# Side-chain replacements in a minibinder against a TusA-related sulfurtransferase

The target was a bacterial TusA-related sulfurtransferase.

Target sequence: MAVKFEQTGDGAYSLDVRGYSCPHPQMYTKKALEKMAAGDVLTLQFDNPSSGESILAMCESSGNELIDRADGSDGSTWKIQKA

Starting binder sequence: SMKEELFKKIVRFRFRQGLLTRRDLNSYFLVLESYKSGIVSREMFNFILGLAYHPAQKYIRENMQ

Backbone model:
Amino acid sequence: MAVKFEQTGDGAYSLDVRGYSCPHPQMYTKKALEKMAAGDVLTLQFDNPSSGESILAMCESSGNELIDRADGSDGSTWKIQKA
Amino acid sequence: SMKEELFKKIVRFRFRQGLLTRRDLNSYFLVLESYKSGIVSREMFNFILGLAYHPAQKYIRENMQ
């Protein structure tokens, strides 16, 4: 499965990393955020159970803000605002 | 290098404690090999190493005191 990083609107992006194992979701999320401007929002989809805590730690250390979180049995959809 | 050995130790520790799946373990070692071959930058490797370190320390604080 190829990584899909797409602009979905003005200042809005999506990244689907379902099917990837730790630490690839974190790597791809970092790369996506580096391409975005301050204030832009990334909608991130992942299903690796080990990745959530590390993605949270990334947000805390980088200043990017987790502004929405939906966790389910089939995976997670989070929204991260670029600092 | 010292950081490569630390990376292996942290990843193996997390796996032994049940914090990583076998697929996670394999993916971490793929990242290490990609770093050694130049495909993954030093900046990215250091980023991943730092993120791996935090969950290992949290586990120790919560389960081994």
């Amino acid at each position: 499965m190829a990584v899909k990083f797409e602009q979905t609107g003005d200042g809005a992006y999506s990244l689907d990393v379902r099917g990837y194992s730790c630490p690839h979701p974190q790597m791809y999320t970092k790369k996506a955020l580096e391409k975005m401007a301050a204030g832009d929002v990334l909608t991130l989809q992942f299903d690796n159970p080990s990745s959530g805590e590390s993605i949270l730690a990334m947000c805390e250390s980088s200043g990017n803000e987790l502004i929405d979180r939906a966790d389910g049995s089939d995976g997670s959809t989070w929204k991260i605002q670029k600092a | 290098s010292m950081k490569e050995e630390l990376f292996k130790k942290i990843v193996r520790f997390r796996f032994r404690q049940g914090l990583l799946t076998r697929r996670d373990l394999n993916s971490y070692f793929l990242v290490l090999e990609s770093y050694k071959s130049g495909i993954v930058s030093r900046e990215m490797f250091n980023f991943i190493l730092g993120l791996a370190y935090h969950p290992a320390q949290k586990y120790i604080r919560e389960n081994m005191q």

All structures and binding effects described here were inferred by computation, not observed in experiments.

## 1. R23→E/Y28→P/H54→Y

In the starting binder, Y28 of helix 2 packed against target C22 and P23, while R23 and H54 only grazed target S21 and A57, respectively. Modeling suggested that the three replacements greatly loosened binding. No reliable bound arrangement emerged, and the starting design remained the current lead. Proline lacks a backbone amide hydrogen and may have distorted helix 2, although its effect was not isolated.

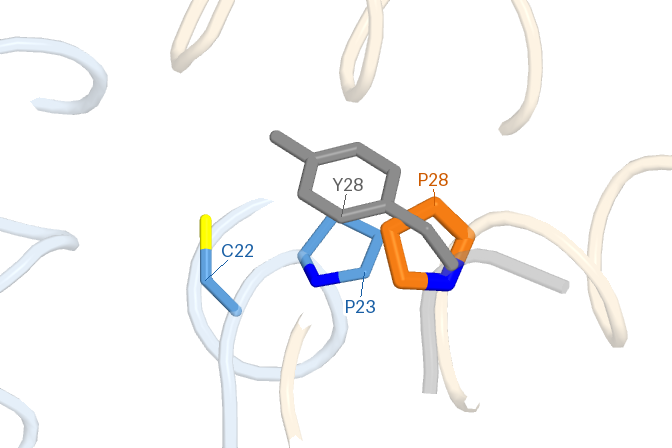
Y28→P is overlaid on the earlier design's pose near target C22 and P23, with the old side chain gray, the new one orange and target residues blue. The close-ups each come from a single predicted structure, whose polar contacts are dashed; a bond that most other predictions lack is treated as absent in the text.

## 2. L19→I/R23→I/S27→Y

Binder L19, in a loop, made a backbone hydrogen bond to target S50. On helix 2, R23 brushed target S21, and S27 lay at the edge of target residues S21 to H24. This variant was predicted to bind far worse than the current lead. It could not be placed on the target with confidence. Tyrosine may have been too bulky for the space serine occupied, but either isoleucine could have contributed.

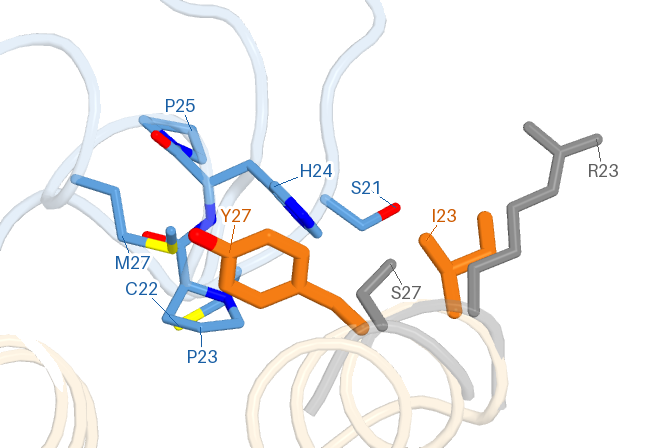
S27→Y and R23→I are overlaid on the earlier pose beside target S21 to P25 and M27.

## 3. Y28→L

This candidate altered only the binder tyrosine resting on target C22 and P23. The predicted change in binding was a decrease, so tyrosine stayed. Leucine reached the same two residues, leaving the loss unexplained by contacts alone. A flat aromatic ring may cover this proline-containing loop better than a branched aliphatic group.

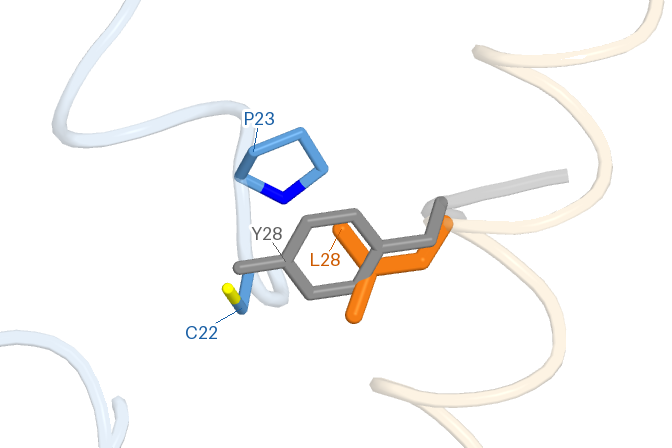
Y28→L is shown against target C22 and P23.

## 4. L20→S/D24→K/M44→L

Binder D24, on helix 2, packed on target C22 and hydrogen-bonded to its backbone, as well as to target N48 and S50. M44, on helix 3, lay against target M27, K30 and K31, while loop residue L20 skimmed target S50. Modeling indicated much looser binding than for the current lead. The complex had no dependable geometry. Lysine cannot accept hydrogen bonds as aspartate does, a plausible cause that could not be separated from the other replacements.

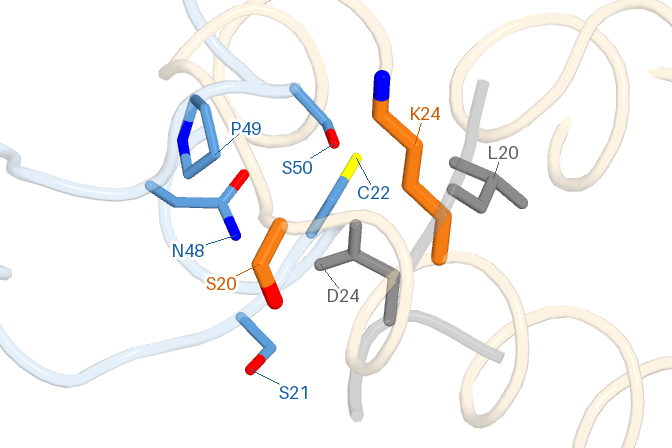
D24→K and L20→S are overlaid on the earlier pose near target S21, C22, N48, P49 and S50.

## 5. L51→Q

Binder L51, on helix 3, packed against target Q26, A57 and M58. The glutamine variant was expected to bind about as well as the current lead and was not adopted. Q51 packed on target S54 and M58, made a backbone hydrogen bond to S54 and hydrogen-bonded to the M58 backbone. These polar interactions may have offset the lost packing.

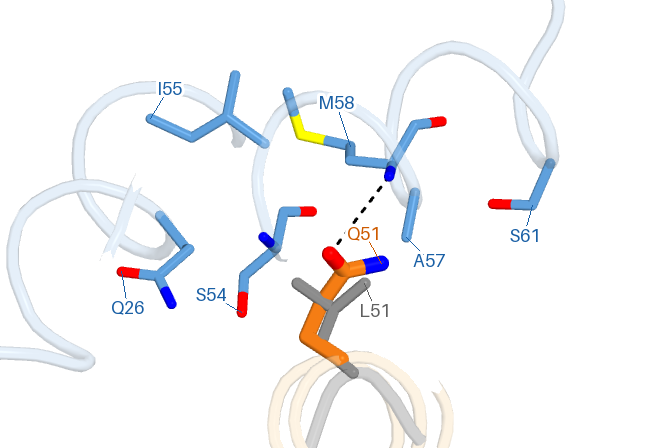
L51→Q is shown among target Q26, S54, I55, A57, M58 and S61.

## 6. Q17→E/E43→D/M44→I

Binder Q17, on helix 1, had no lasting target contact. E43 formed a salt bridge with target K30 while lying near the like-charged target E34, and M44 covered target M27, K30 and K31. The computed effect was a large decrease in binding, and the candidate was dropped. Neither E17 nor D43 engaged the target steadily, and I44 kept M27 and K30 but lost K31. Shorter side chains at 43 and 44 may have lacked the necessary reach.

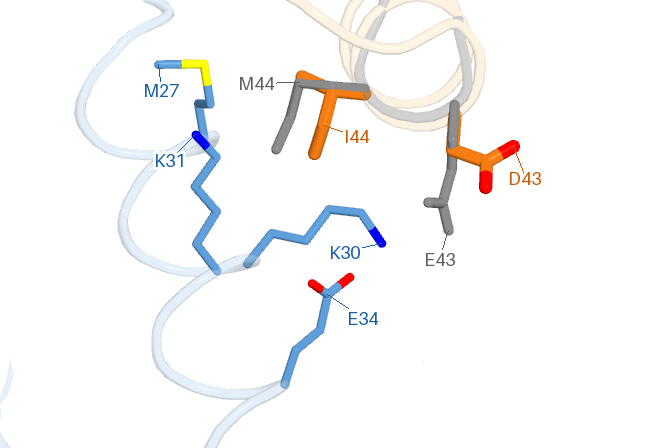
M44→I and E43→D are shown facing target M27, K30, K31 and E34.

## 7. F47→I

Binder F47, on helix 3, packed against target Q26, K30 and M58. The model suggested that isoleucine loosened binding sharply relative to the current lead. No trustworthy binding mode remained. Because the replacement was made alone, hydrophobicity by itself appeared insufficient here, and the broad ring was probably needed to fill the site.

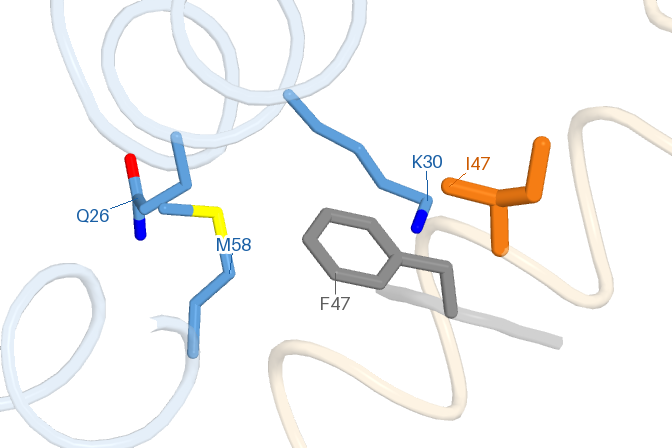
F47→I is shown with target Q26, K30 and M58.

## 8. D24→E/S27→A/Y28→S

All three binder positions faced the target loop around C22, where D24 supplied hydrogen bonds, S27 marginal contact and Y28 packing. The variant was predicted to bind far worse and was discarded. Its position on the target was uncertain. Lengthening the acid while removing the ring may have disturbed both polar and nonpolar recognition of the loop.

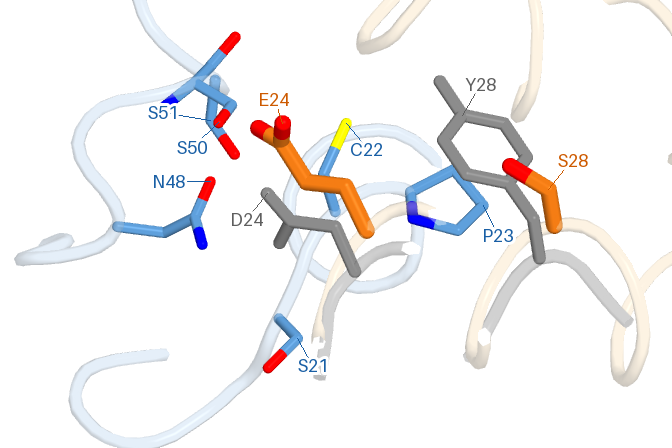
D24→E and Y28→S are overlaid on the earlier pose near target S21, C22, P23, N48, S50 and S51.

## 9. D24→T/F47→N/L51→I

Binder D24 hydrogen-bonded to target C22, N48 and S50, while F47 and L51 both packed on target Q26 and M58. The predicted change was a large decrease in binding, leaving the current lead in place. No well-defined complex was obtained. Losing the carboxylate and the ring may have undermined two separate patches, though individual contributions were unresolved.

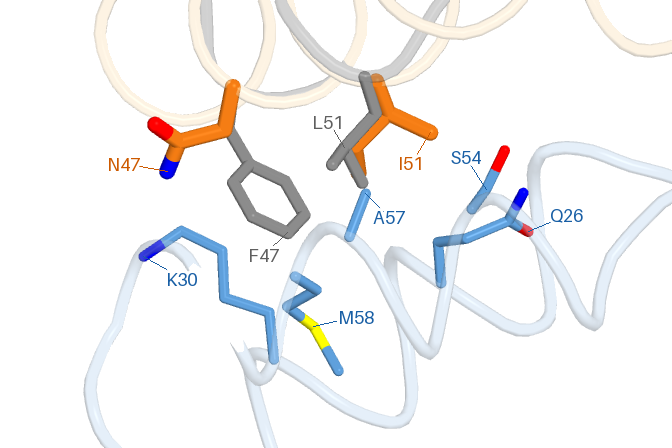
L51→I and F47→N are overlaid on the earlier pose near target Q26, K30, S54, A57 and M58.

## 10. M44→Y

Binder M44 lay across target M27, K30 and K31. Modeling suggested that tyrosine greatly loosened binding compared with the methionine of the current lead. The variant lacked a credible bound orientation. A slender, flexible chain probably followed this helical surface in a way that a rigid ring could not.

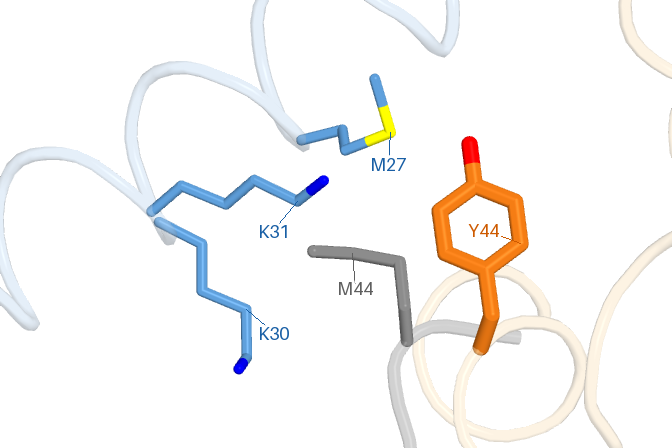
M44→Y is shown beside target M27, K30 and K31.

## 11. V31→F/S34→D/L51→Q

On binder helix 2, V31 packed on target P23 and S34 made no persistent contact. L51 touched target Q26, A57 and M58. The variant was predicted to bind better, and it became the current lead with all three replacements. F31 reached target M27 as well as P23, D34 made no steady contact, and Q51 packed only on M58. Binder S27 also gained packing on target S21. Since L51→Q alone had appeared neutral, the larger nonpolar surface of F31 was a plausible source of the gain, but it was not tested separately.

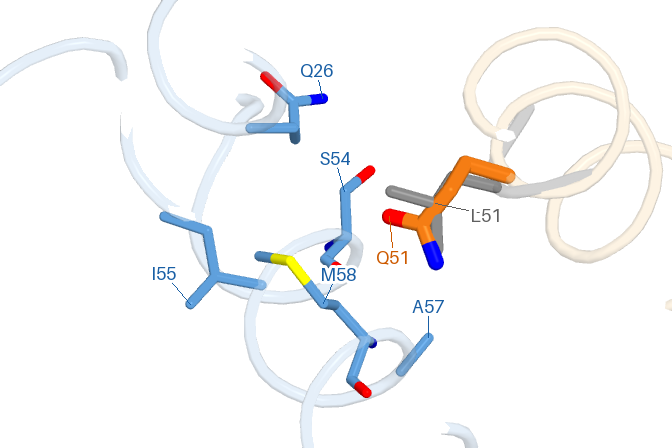
L51→Q is shown near target Q26, S54, I55, A57 and M58.

## 12. V40→L

Binder V40, in a loop, was only just in contact with target M27. Leucine produced essentially no change in computed binding and was not kept. It did pack on M27, but binder F31 and M44 already covered that residue, so another contact may have added little.

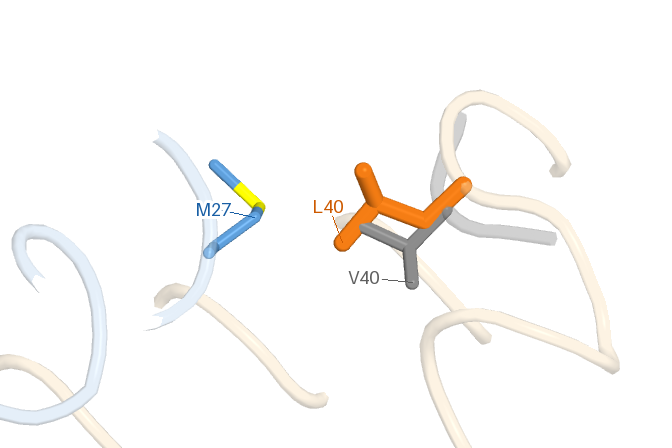
V40→L is shown next to target M27.

## 13. Q51→L

This replacement restored the original binder residue where glutamine packed only on target M58. The modeled complex suggested tighter binding, and the candidate became the current lead. Leucine regained target Q26 and A57, and binder E43 no longer lay close to target E34. Glutamine had matched leucine in candidate 5, where it formed hydrogen bonds. Without those bonds in this background, it probably offered less than the broader packing of leucine.

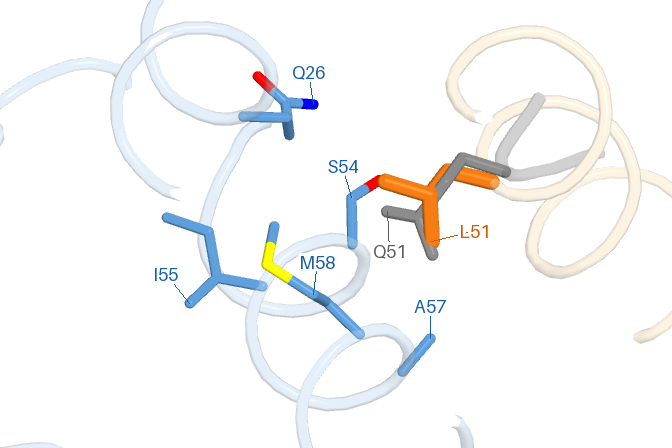
Q51→L is shown among target Q26, S54, I55, A57 and M58.

## 14. R14→Y/R23→T/D24→E

Binder R14 and R23 lightly touched target S54 and S21, respectively, and D24 bridged target C22, N48 and S50. The variant was expected to bind far worse than the current lead and was set aside. Y14 had no stable contact, and T23 still grazed S21. E24 kept the hydrogen bonds to N48 and S50 but lost both interactions with C22. Its extra methylene may have misplaced the carboxylate, although the arginine replacements could also have mattered.

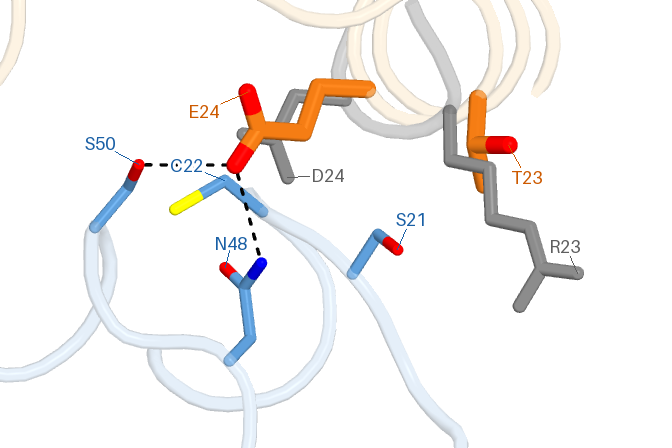
D24→E and R23→T are shown with target S21, C22, N48 and S50.

## 15. P55→L

Binder P55, within helix 3, packed on target E53. The predicted change with leucine was a large increase in binding, and this candidate became the current lead. L55 packed on both target E53 and S54, while binder I48 lost its contact with target M27. Besides adding surface, leucine restored a backbone hydrogen-bond donor, which may have steadied the helix carrying much of the interface.

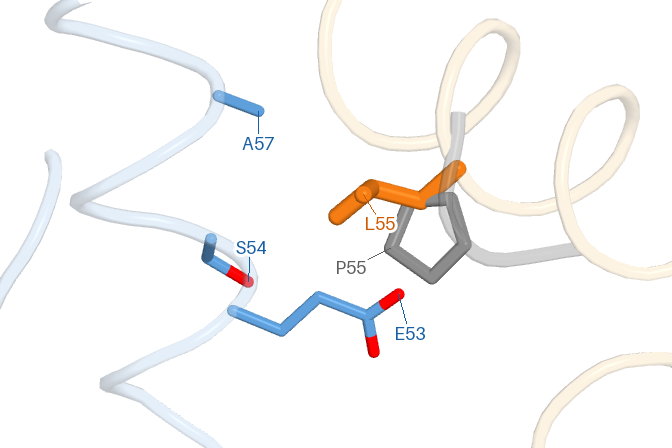
P55→L is shown beside target E53, S54 and A57.

## 16. L51→I

Binder L51 again contacted target Q26, A57 and M58. Modeling suggested that isoleucine left binding about unchanged, so leucine stayed. I51 packed on target S54 and M58. Binder E43 gained a salt bridge to target K30, while binder K58 lost its bridge to target E53. These exchanges may have roughly canceled.

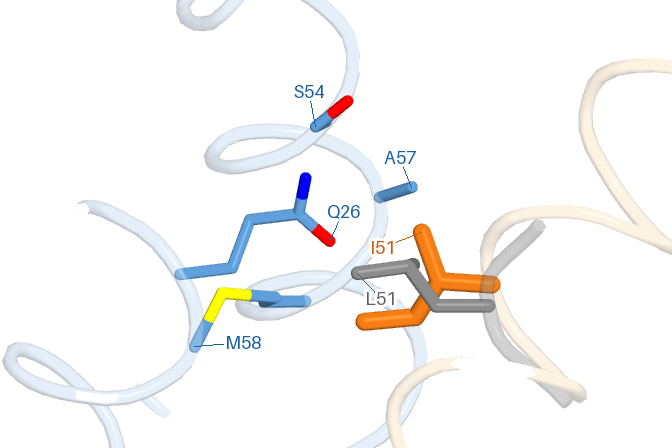
L51→I is shown with target Q26, S54, A57 and M58.

## 17. H54→Y

Binder H54, on helix 3, made marginal contact with target A57. The tyrosine variant was predicted to bind about as well as the current lead and was not carried forward. Y54 packed on A57, but an alanine at the interface rim likely offered little surface to bury.

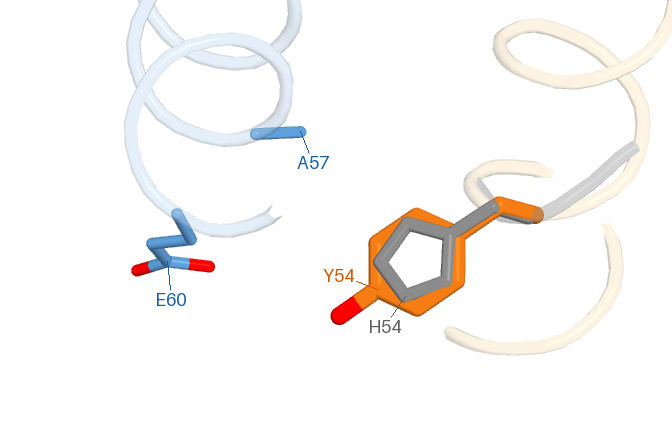
H54→Y is shown near target A57 and E60.

## 18. R14→K/Y28→N/F47→I

In the current lead, binder R14 grazed target S54, Y28 packed on target C22 and P23, and F47 packed on target K30 and M58. The computed effect was a decrease in binding, and the candidate was rejected. K14 had no steady contact, I47 scarcely reached K30, and binder L51 lost target Q26. N28 kept P23 and hydrogen-bonded to the C22 backbone, while binder S27 gained hydrogen bonds to target H24 and the backbones of S21 and C22. These bonds apparently did not compensate for losing two rings, consistent with candidates 3 and 7.

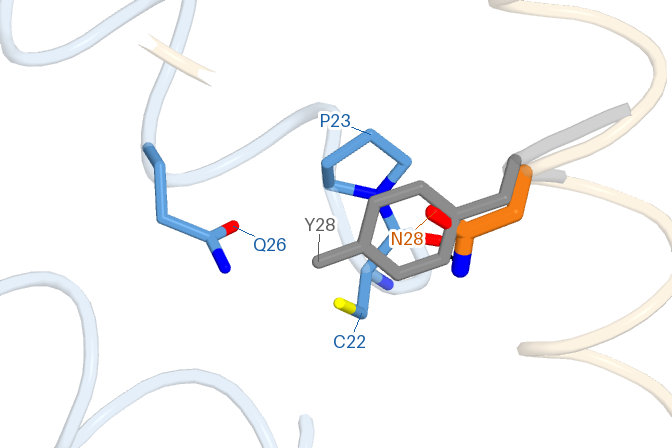
Y28→N is shown against target C22, P23 and Q26.

## 19. R23→H

Binder R23 lay at the fringe of target S21. The model suggested that histidine made little difference to binding, and arginine was retained. H23 was equally peripheral, so this position probably contributed little.

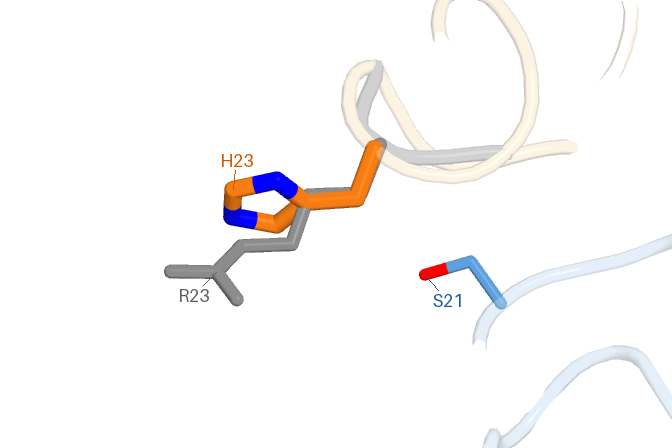
R23→H is shown beside target S21.

## Final design and target preferences

The best design overall was candidate 15, which differed from the start by V31→F/S34→D/P55→L. It was predicted to bind far better, with a confidently modeled interface.

Final binder sequence: SMKEELFKKIVRFRFRQGLLTRRDLNSYFLFLEDYKSGIVSREMFNFILGLAYHLAQKYIRENMQ

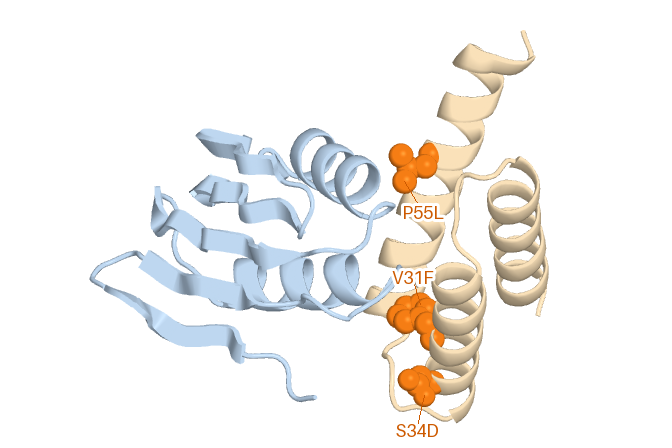
The final complex is shown with the target pale blue, the binder pale orange and side chains that differ from the start as orange spheres.

At the target loop around C22 and P23, the predictions favored a short acid at binder position 24, hydrogen-bonding to C22, N48 and S50, and an aromatic ring at 28. The backbone of binder L19 added a bond to target S50. Binder F31 extended the packing to target M27, although its benefit was seen only in combination.

Along the target helices, the predictions favored flexible methionine at binder 44, phenylalanine at 47, leucine or isoleucine at 51, and leucine over proline at 55. Binder I48 packed on target P23 and Q26, and binder K58 paired with target E53, but neither was varied.

The models argued against losing the rings at binder 28 or 47 and against tyrosine at 44. Every candidate that replaced D24 was also predicted to bind far worse, though each carried other replacements. Extra packing at peripheral binder positions 40 and 54 brought no computed gain.